# Editing a nanobody against a HicA toxin

The target is a bacterial addiction module toxin of the HicA family: MPRIPGVNHLDAVRALEKVGFRIIRQGKHIIMSDGVRQVALPRHNPIKAFTMGGIVQDAGLTVAEFRQLLSVRCQRHCVADRLVRRLD

The starting binder is a nanobody of 121 residues: ELQLVESGGGLVQAGGSLTVSCAASGSISGLNRMGWSRQAPGKERELVAEIFGTGIPLYADTVKGRFTISRDNAKNTLYLQMNSLKPEDTAMYYCAARDRDRGRPIPYAYWGQGTQVTVSG

This is the structural model for those sequences.
């Protein structure tokens, strides 16, 4: 699996929201779905690189796509800052 | 089966602008991803831009800031606005699309025939 180091869980949520994932449950993990795929994000920071790589593959994204999504602004469809409770 | 037909290619001087279009044979509103790829002679096809069902665009570094991808779901049409064109942008430009899929990344499934863009310097 590819490795993507240094990603915090809020940034991962924002990136996945940009491609149509939405949070469907919040608990020990954040569960997101696009209606076809589900992914589980740990709430630890940073997300371990191997774990993030697996999440990206399960979301149907290449590493290159995900890295770009981390920097693209999310103005219409991202609710991560309003809905995801911070642990730190 | 979704069919894609590109148009709007042509000859343009360096520094100029051009819009290429991609007409789909059916509704594009349910498509998870659409994109533009290009292939210059002797080179591999490369992804230039893609747009997700959310409307969020991604671009290759070589075109970022110069090209704008957009989609008009009412017209079932994908666009690529190309500004500040350079001779290295010369290529056959292909429209592509895919449905939502499960599992690992899946290549684009539907492709057009391409439209030629030639940038003279």
């Amino acid at each position: 699996m590819p490795r993507i180091p240094g990603v915090n869980h809020l940034d991962a949520v924002r990136a996945l929201e940009k491609v149509g994932f939405r949070i469907i449950r919040q608990g020990k993990h954040i569960i997101m779905s696009d209606g076809v795929r589900q992914v589980a994000l740990p709430r630890h920071n940073p997300i371990k690189a191997f774990t993030m790589g697996g999440i990206v593959q399960d979301a149907g994204l290449t590493v290159a796509e995900f890295r770009q999504l981390l920097s693209v602004r999310c103005q219409r469809h991202c609710v991560a800052d309003r809905l995801v409770r911070r642990l730190d | 089966e979704l069919q894609l037909v590109e148009s709007g290619g042509g000859l343009v001087q360096a520094g100029g602008s051009l819009t290429v279009s991609c007409a789909a044979s059916g509704s594009i509103s349910g498509l998870n991803r659409m994109g533009w790829s290009r292939q210059a002679p002797g080179k591999e096809r490369e992804l230039v831009a893609e747009i997700f069902g959310t409307g969020i665009p991604l671009y290759a570094d070589t075109v970022k800031g110069r090209f704008t991808i957009s989609r008009d779901n009412a017209k079932n049409t994908l666009y690529l606005q190309m500004n500040s064109l350079k001779p290295e942008d010369t290529a056959m430009y292909y429209c592509a699309a895919r449905d939502r899929d499960r599992g690992r990344p899946i290549p684009y499934a539907y492709w057009g025939q391409g439209t030629q863009v030639t940038v003279s310097g």

The site combines helical target residues, including K18, V19, E65, Q68 and L69, with loops around V36 and G60. At the start, the binder's CDR2 loop lies against the helical residues, CDR3 meets the target's loops, and R33 of CDR1 reaches target G60 and E65. Numbering runs sequentially along each chain and follows no antibody scheme.

The structures and binding effects here, however plausible, are computed and have not been measured. Each step edits the best design so far, called the reference, and is compared with it.

## I106E

Binder I106, in CDR3, has no steady contact with the target. Would I106E be a setback?

No, predicted binding improves, and the edit joins the reference. E106 finds no steady partner either. Elsewhere, binder F52 now rests on target L61, and binder G103 loses its backbone hydrogen bond to target R37. These contacts do not clearly explain the gain.

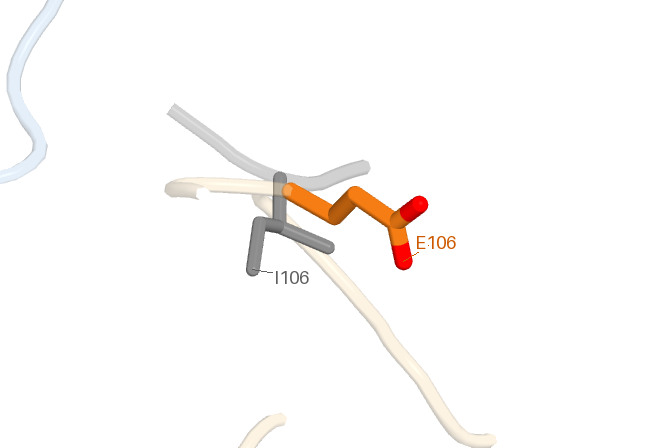
I106E, with the old side chain gray and the new one orange; target residues, blue in close-ups, are too distant to appear here. In every panel, a dashed line is a polar contact in that particular model; the discussion ignores those that don't recur across predictions.

## I56Q and R102F

In CDR2, I56 lies against target K18, V72 and H77, while R102 in CDR3 has no lasting contact. Do I56Q and R102F improve affinity?

No, predicted affinity drops sharply, and the reference stays. No reliable bound arrangement emerges. A polar amide may be a poor substitute for isoleucine's nonpolar surface, though R102F could also contribute.

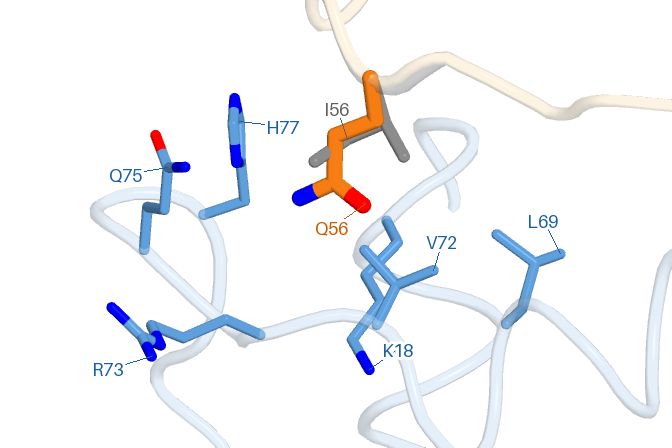
I56Q, laid onto the reference pose, with target K18, V72 and H77.

## D101N and G103A

In CDR3, D101 forms a salt bridge with target R37, and G103 has no steady partner. Does binding survive D101N and G103A intact?

Yes, predicted binding is about the same, and the reference is unchanged. N101 only grazes target V36, and A103 brushes target R37. The lost salt bridge seems dispensable, at least in this pairing.

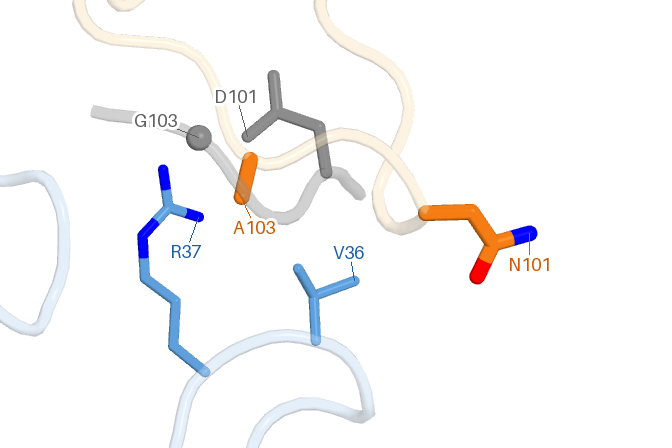
D101N and G103A by target V36 and R37, with the old binder laid onto the new pose.

## I56Q and L58T

Binder I56 touches target K18, V72 and H77, and its CDR2 neighbor L58 sits against target E65, Q68 and L69. Would I56Q with L58T set the binder back?

Yes, modelled binding is far worse, with no dependable pose, and neither edit is kept. Making both residues polar probably weakens their packing against the target's helices.

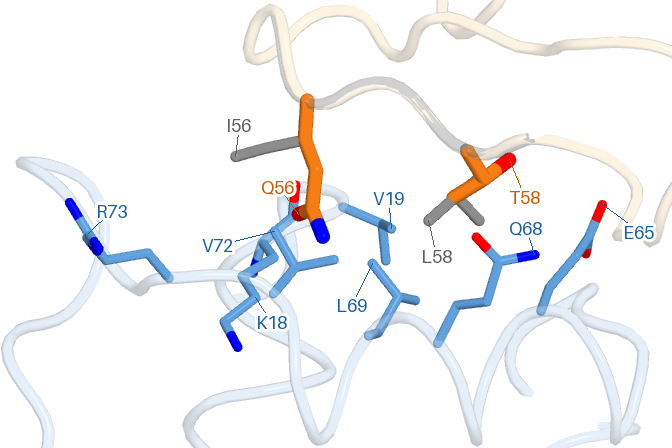
I56Q and L58T, laid onto the reference pose, with target K18, E65, Q68 and L69.

## R33K and L58E

Binder R33 hydrogen-bonds to the backbone of target G60 and pairs with target E65, which binder L58 also touches, along with target Q68 and L69. Do R33K and L58E raise affinity?

No, computed affinity falls steeply, and both are discarded. The binder cannot be placed with confidence. Lysine keeps the charge but lacks arginine's broad hydrogen-bonding group, and E58 may repel target E65. Either could be responsible.

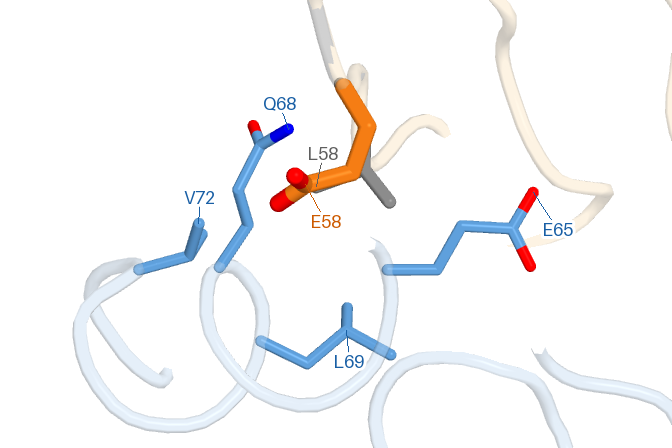
L58E, laid onto the reference pose, with target E65, Q68 and L69.

## L58H and P105Q

Binder L58 covers target E65, Q68 and L69, while P105 in CDR3 only skims target R37 and Q57. Does binding come through L58H and P105Q unharmed?

No, it is predicted to weaken greatly, leaving no clear pose, so the reference holds. Losing leucine's nonpolar fit is the likelier cause, given how little the proline touches.

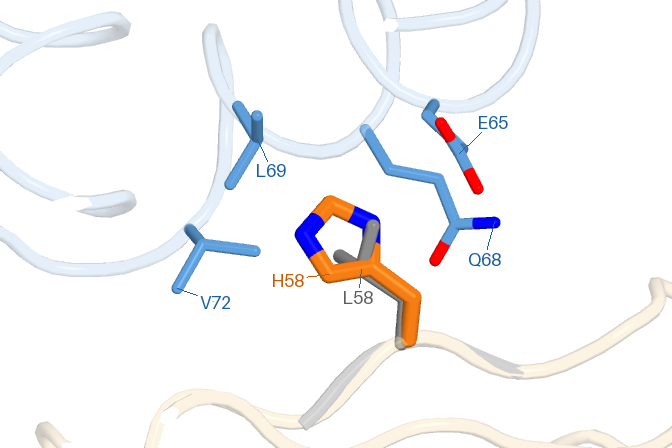
L58H, laid onto the reference pose, with target E65, Q68 and L69.

## I56P

Binder I56 still rests on target K18, V72 and H77. Would I56P alone be a move backward?

Yes, a large one in predicted binding, and it is not adopted. No convincing complex appears. Proline removes a backbone NH and restricts the chain's shape, so it may distort CDR2 as well as give up packing.

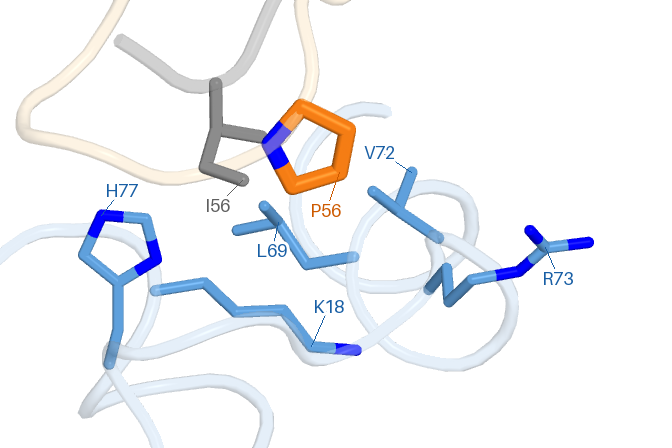
I56P, laid onto the reference pose, with target K18, V72 and H77.

## R33Y and T54Y

Binder R33 engages target G60 and E65. In CDR2, T54 nestles against target K18, V19 and H77, hydrogen-bonding to the K18 backbone and, through its own backbone, to H77. Do R33Y and T54Y strengthen binding?

No, expected affinity is far lower, and the reference stands. The variant's pose is uncertain. Tyrosine may be too bulky at 54, and at 33 it removes a positive charge, but the effects cannot be separated.

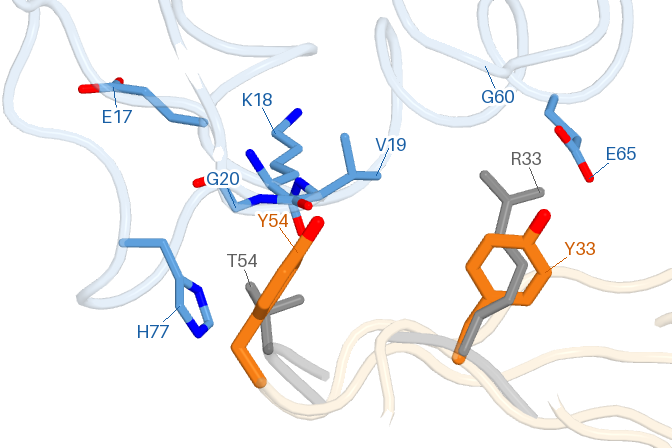
T54Y and R33Y, laid onto the reference pose, with target K18, V19, G60 and E65.

## E50R and I56V

In CDR2, E50 sits near the similarly negative target E65, and I56 contacts target K18, V72 and H77. Does binding survive E50R and I56V?

Yes, and it is predicted to improve, so both enter the reference. The pose shifts. R50 forms a salt bridge with target E65 and hydrogen-bonds to the target's G60 backbone, while V56 stays against target K18.

Binder R33 gains a salt bridge to target D34 and a hydrogen bond to the target's A59 backbone, though it also nears the positive target R37. Turning repulsion into attraction at 50 is the likely benefit, with valine preserving some nonpolar contact.

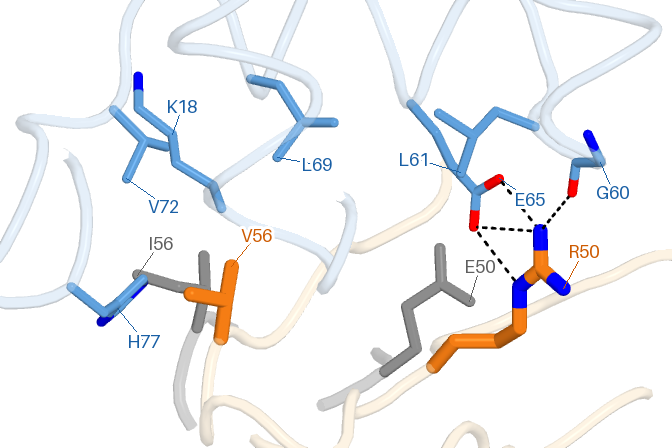
I56V and E50R with target K18, G60 and E65.

## P57E and R98Q

P57 in CDR2 lightly touches target Q68, and R98 in CDR3 lies near target R37, another positive charge. Would P57E and R98Q cost the binder ground?

No, modelled binding improves, and both are carried forward. Q98 hydrogen-bonds to target R37, E57 has no steady contact, and binder framework residue L47 now meets target E65. Replacing a repulsive charge with a neutral hydrogen-bonding group plausibly explains the gain, although R98Q is not tested alone.

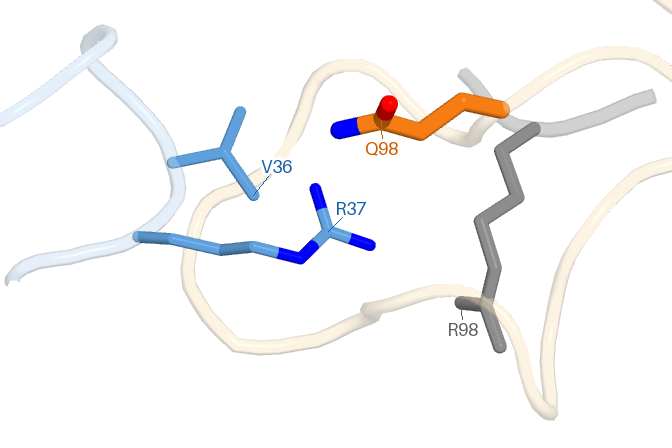
R98Q with target V36 and R37.

## R33I

Binder R33, close to target R37, now pairs with target D34 and bonds to the backbone of target A59 and G60. Does R33I improve affinity?

No, predicted affinity plunges, and arginine stays. I33 makes only faint contact with target G60, while binder R50 adds packing against target E65. Arginine's polar bonds appear to be worth much more than any repulsion from target R37 costs.

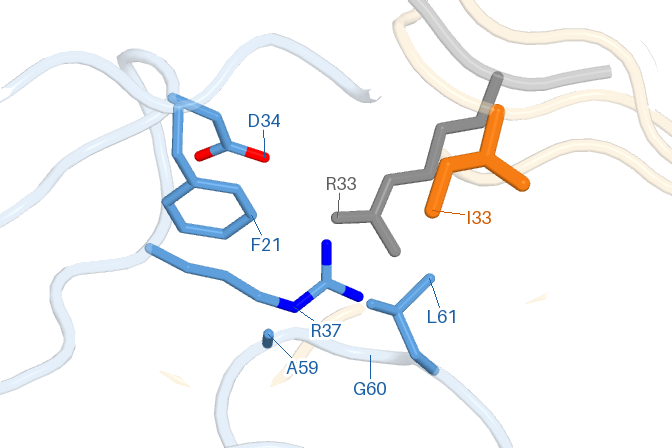
R33I with target D34, R37, A59 and G60.

## R50E and A109P

Binder R50 holds target E65 and the G60 backbone, while A109 in CDR3 has no regular partner. Does binding withstand R50E and A109P?

No, computed binding weakens, and neither is kept. E50 lies against the like-charged target E65, and P109 makes no steady contact. As the pose shifts, binder R33 leaves target D34 and R37 for E65, and binder N32 loses its hydrogen bond to the target's V19 backbone. This largely reverses the earlier rearrangement, supporting a role for positive charge at 50, though the proline may matter too.

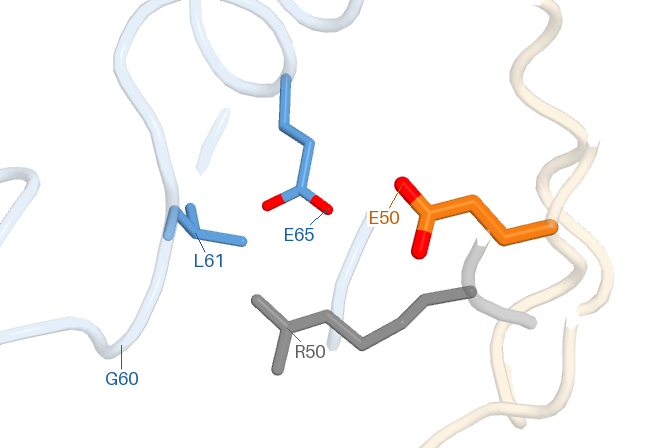
R50E with target G60, L61 and E65.

## N32I and E106N

N32 in CDR1 hydrogen-bonds to the backbone of target V19. Binder E106 by now leans on target R37 and forms a salt bridge with it. Would N32I and E106N be a step backward?

No, a step forward in predicted binding, and this becomes the reference. I32 settles against target V36, as does binder Q98, while N106 has no steady contact. Covering the nonpolar valine may outweigh the lost polar bonds, which must compete with water.

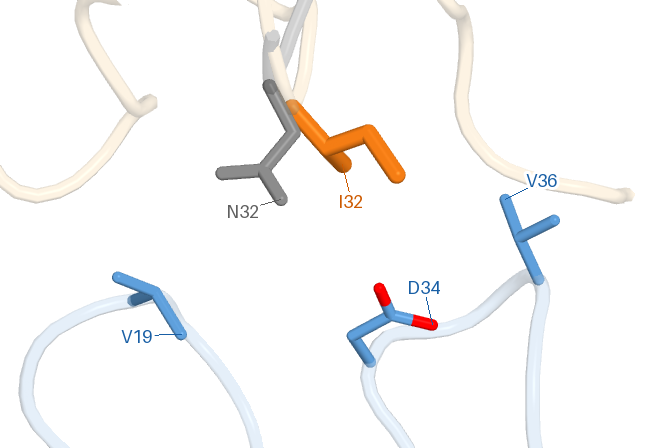
N32I with target V19, D34 and V36.

## R50G and E57Y

Binder R50 links target G60 and E65, whereas binder E57 just brushes target Q68. Do R50G and E57Y increase affinity?

No, modelled affinity drops a long way, and the reference remains. There is no trustworthy pose to inspect. Glycine cannot supply arginine's salt bridge or side-chain hydrogen bond, which makes R50G the stronger suspect.

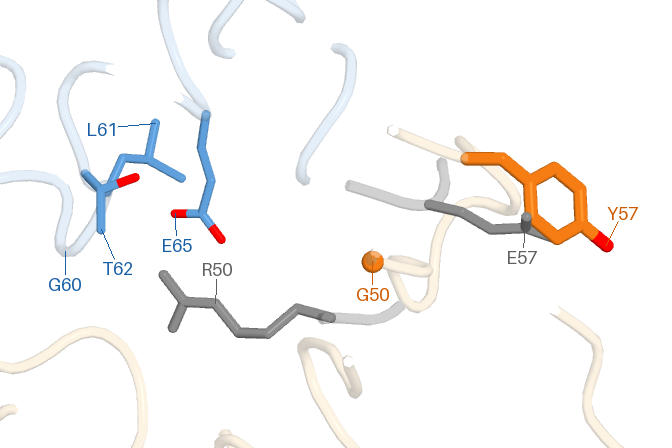
R50G and E57Y with target G60, L61, T62 and E65.

## F52L and L58W

In CDR2, F52 rests on target V19 and L61, and L58 on target E65, Q68 and L69. Does binding stay intact with F52L and L58W?

No, it is predicted to be much weaker, without a settled pose, and both are dropped. The new residues are still hydrophobic, so shape probably matters: leucine may underfill one spot, or tryptophan may crowd the other.

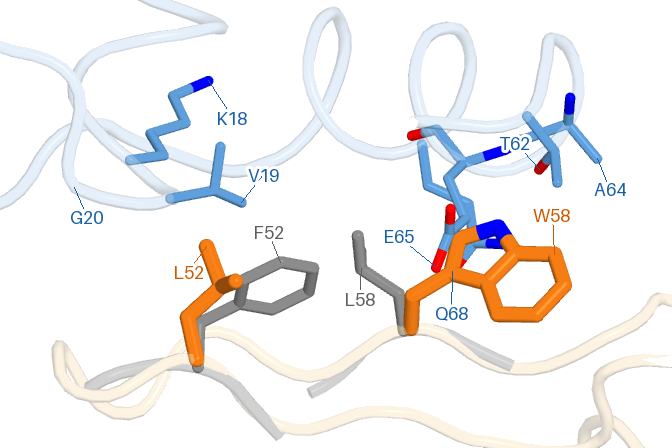
L58W and F52L, laid onto the reference pose, with target V19, E65 and Q68.

## L58N and D101N

Binder L58 lies along target E65, Q68 and L69, and binder D101 now contacts target V36. Would L58N and D101N hurt?

Yes, expected binding is far worse, and neither is retained. The binder's placement is unresolved. Because D101N is tolerated alongside G103A in an earlier reference, suspicion falls mainly on the polar asparagine at 58.

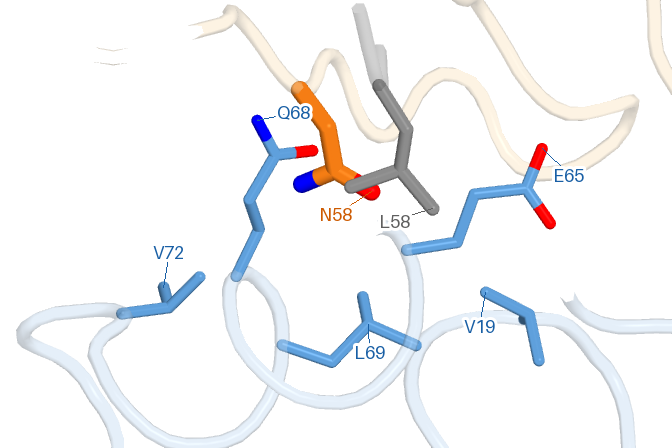
L58N with target E65, Q68 and L69.

## R33N and D99L

Binder R33 ties together target D34, A59 and G60, while D99 in CDR3 grazes target V36. Do R33N and D99L tighten binding?

No, computed affinity falls heavily, and the reference is unchanged. N33 has no steady contact, and L99 still only grazes target V36. Binder R100 gains a hydrogen bond to the target's D34 backbone, but binder Q98 loses its packing against target V36. Short, neutral asparagine probably cannot stand in for arginine, consistent with R33I.

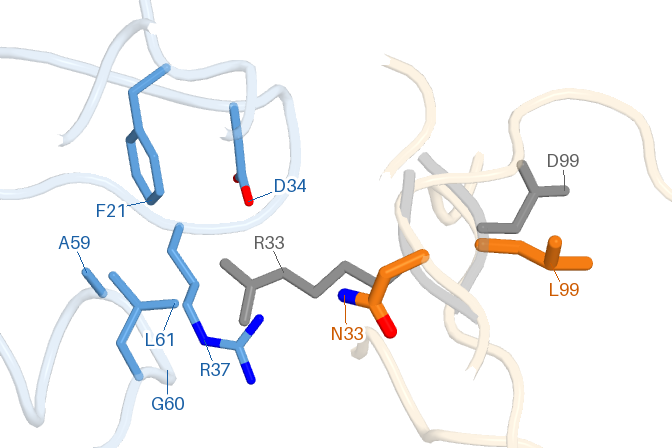
R33N and D99L with target D34, R37, A59 and G60.

## I32H and Y59T

Binder I32 sits on target V36, and the backbone of Y59 in CDR2 hydrogen-bonds to target Q68. Does binding survive I32H and Y59T intact?

No, predicted binding weakens, and neither is adopted. H32 touches and hydrogen-bonds to target D34, T59 keeps the backbone bond, and binder Q98 loses its contact with target V36. Uncovering that valine is a plausible cause, though losing the tyrosine may contribute.

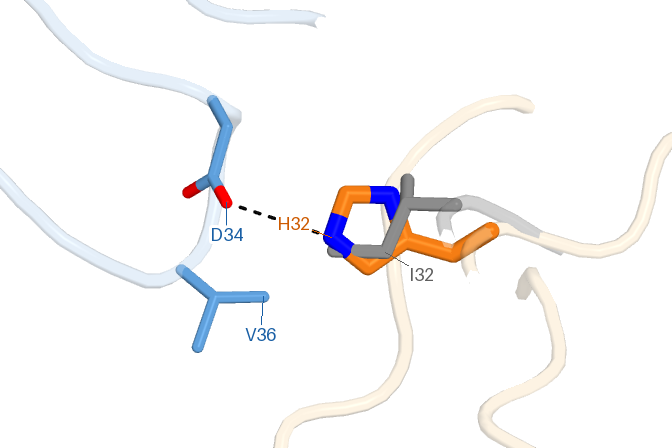
I32H with target D34 and V36.

## N32I, E50R, I56V, P57E, R98Q and I106N together

The best design overall is the reference set by N32I and E106N. It differs from the start at these six positions, has a confidently modelled interface, and is predicted to bind far better.

Its sequence is: ELQLVESGGGLVQAGGSLTVSCAASGSISGLIRMGWSRQAPGKERELVARIFGTGVELYADTVKGRFTISRDNAKNTLYLQMNSLKPEDTAMYYCAAQDRDRGRPNPYAYWGQGTQVTVSG

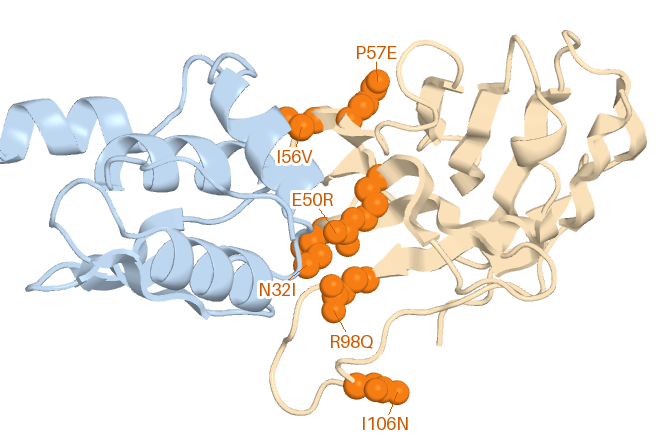
The whole final complex, target pale blue and binder pale orange, with side chains that differ from the start as orange spheres.

## What this target wants from a binder

The predictions favor arginines at binder positions 33 and 50, paired with target D34 and E65 respectively and both bonded to the backbone around target G60. The evidence is most direct at 33, where a lone change to isoleucine is very costly.

They also favor well-fitted nonpolar side chains in CDR2: F52 against target V19 and L61, valine or isoleucine at 56 against target K18, and L58 against target E65, Q68 and L69. Every variant replacing L58 fares far worse, though each carries a second edit. The binder's small T54 and the backbone of its Y59 add hydrogen bonds.

Around target V36 and R37, the favored combination is nonpolar isoleucine at binder 32 and neutral, hydrogen-bonding glutamine at 98. Salt bridges to target R37 from binder 101 or 106 appear optional.

The predictions argue against proline at binder 56 and against giving up R33. With the caution that paired edits require, they also disfavor polar residues at 56 or 58, large rings at 54 or 58, and glycine or a negative charge at 50.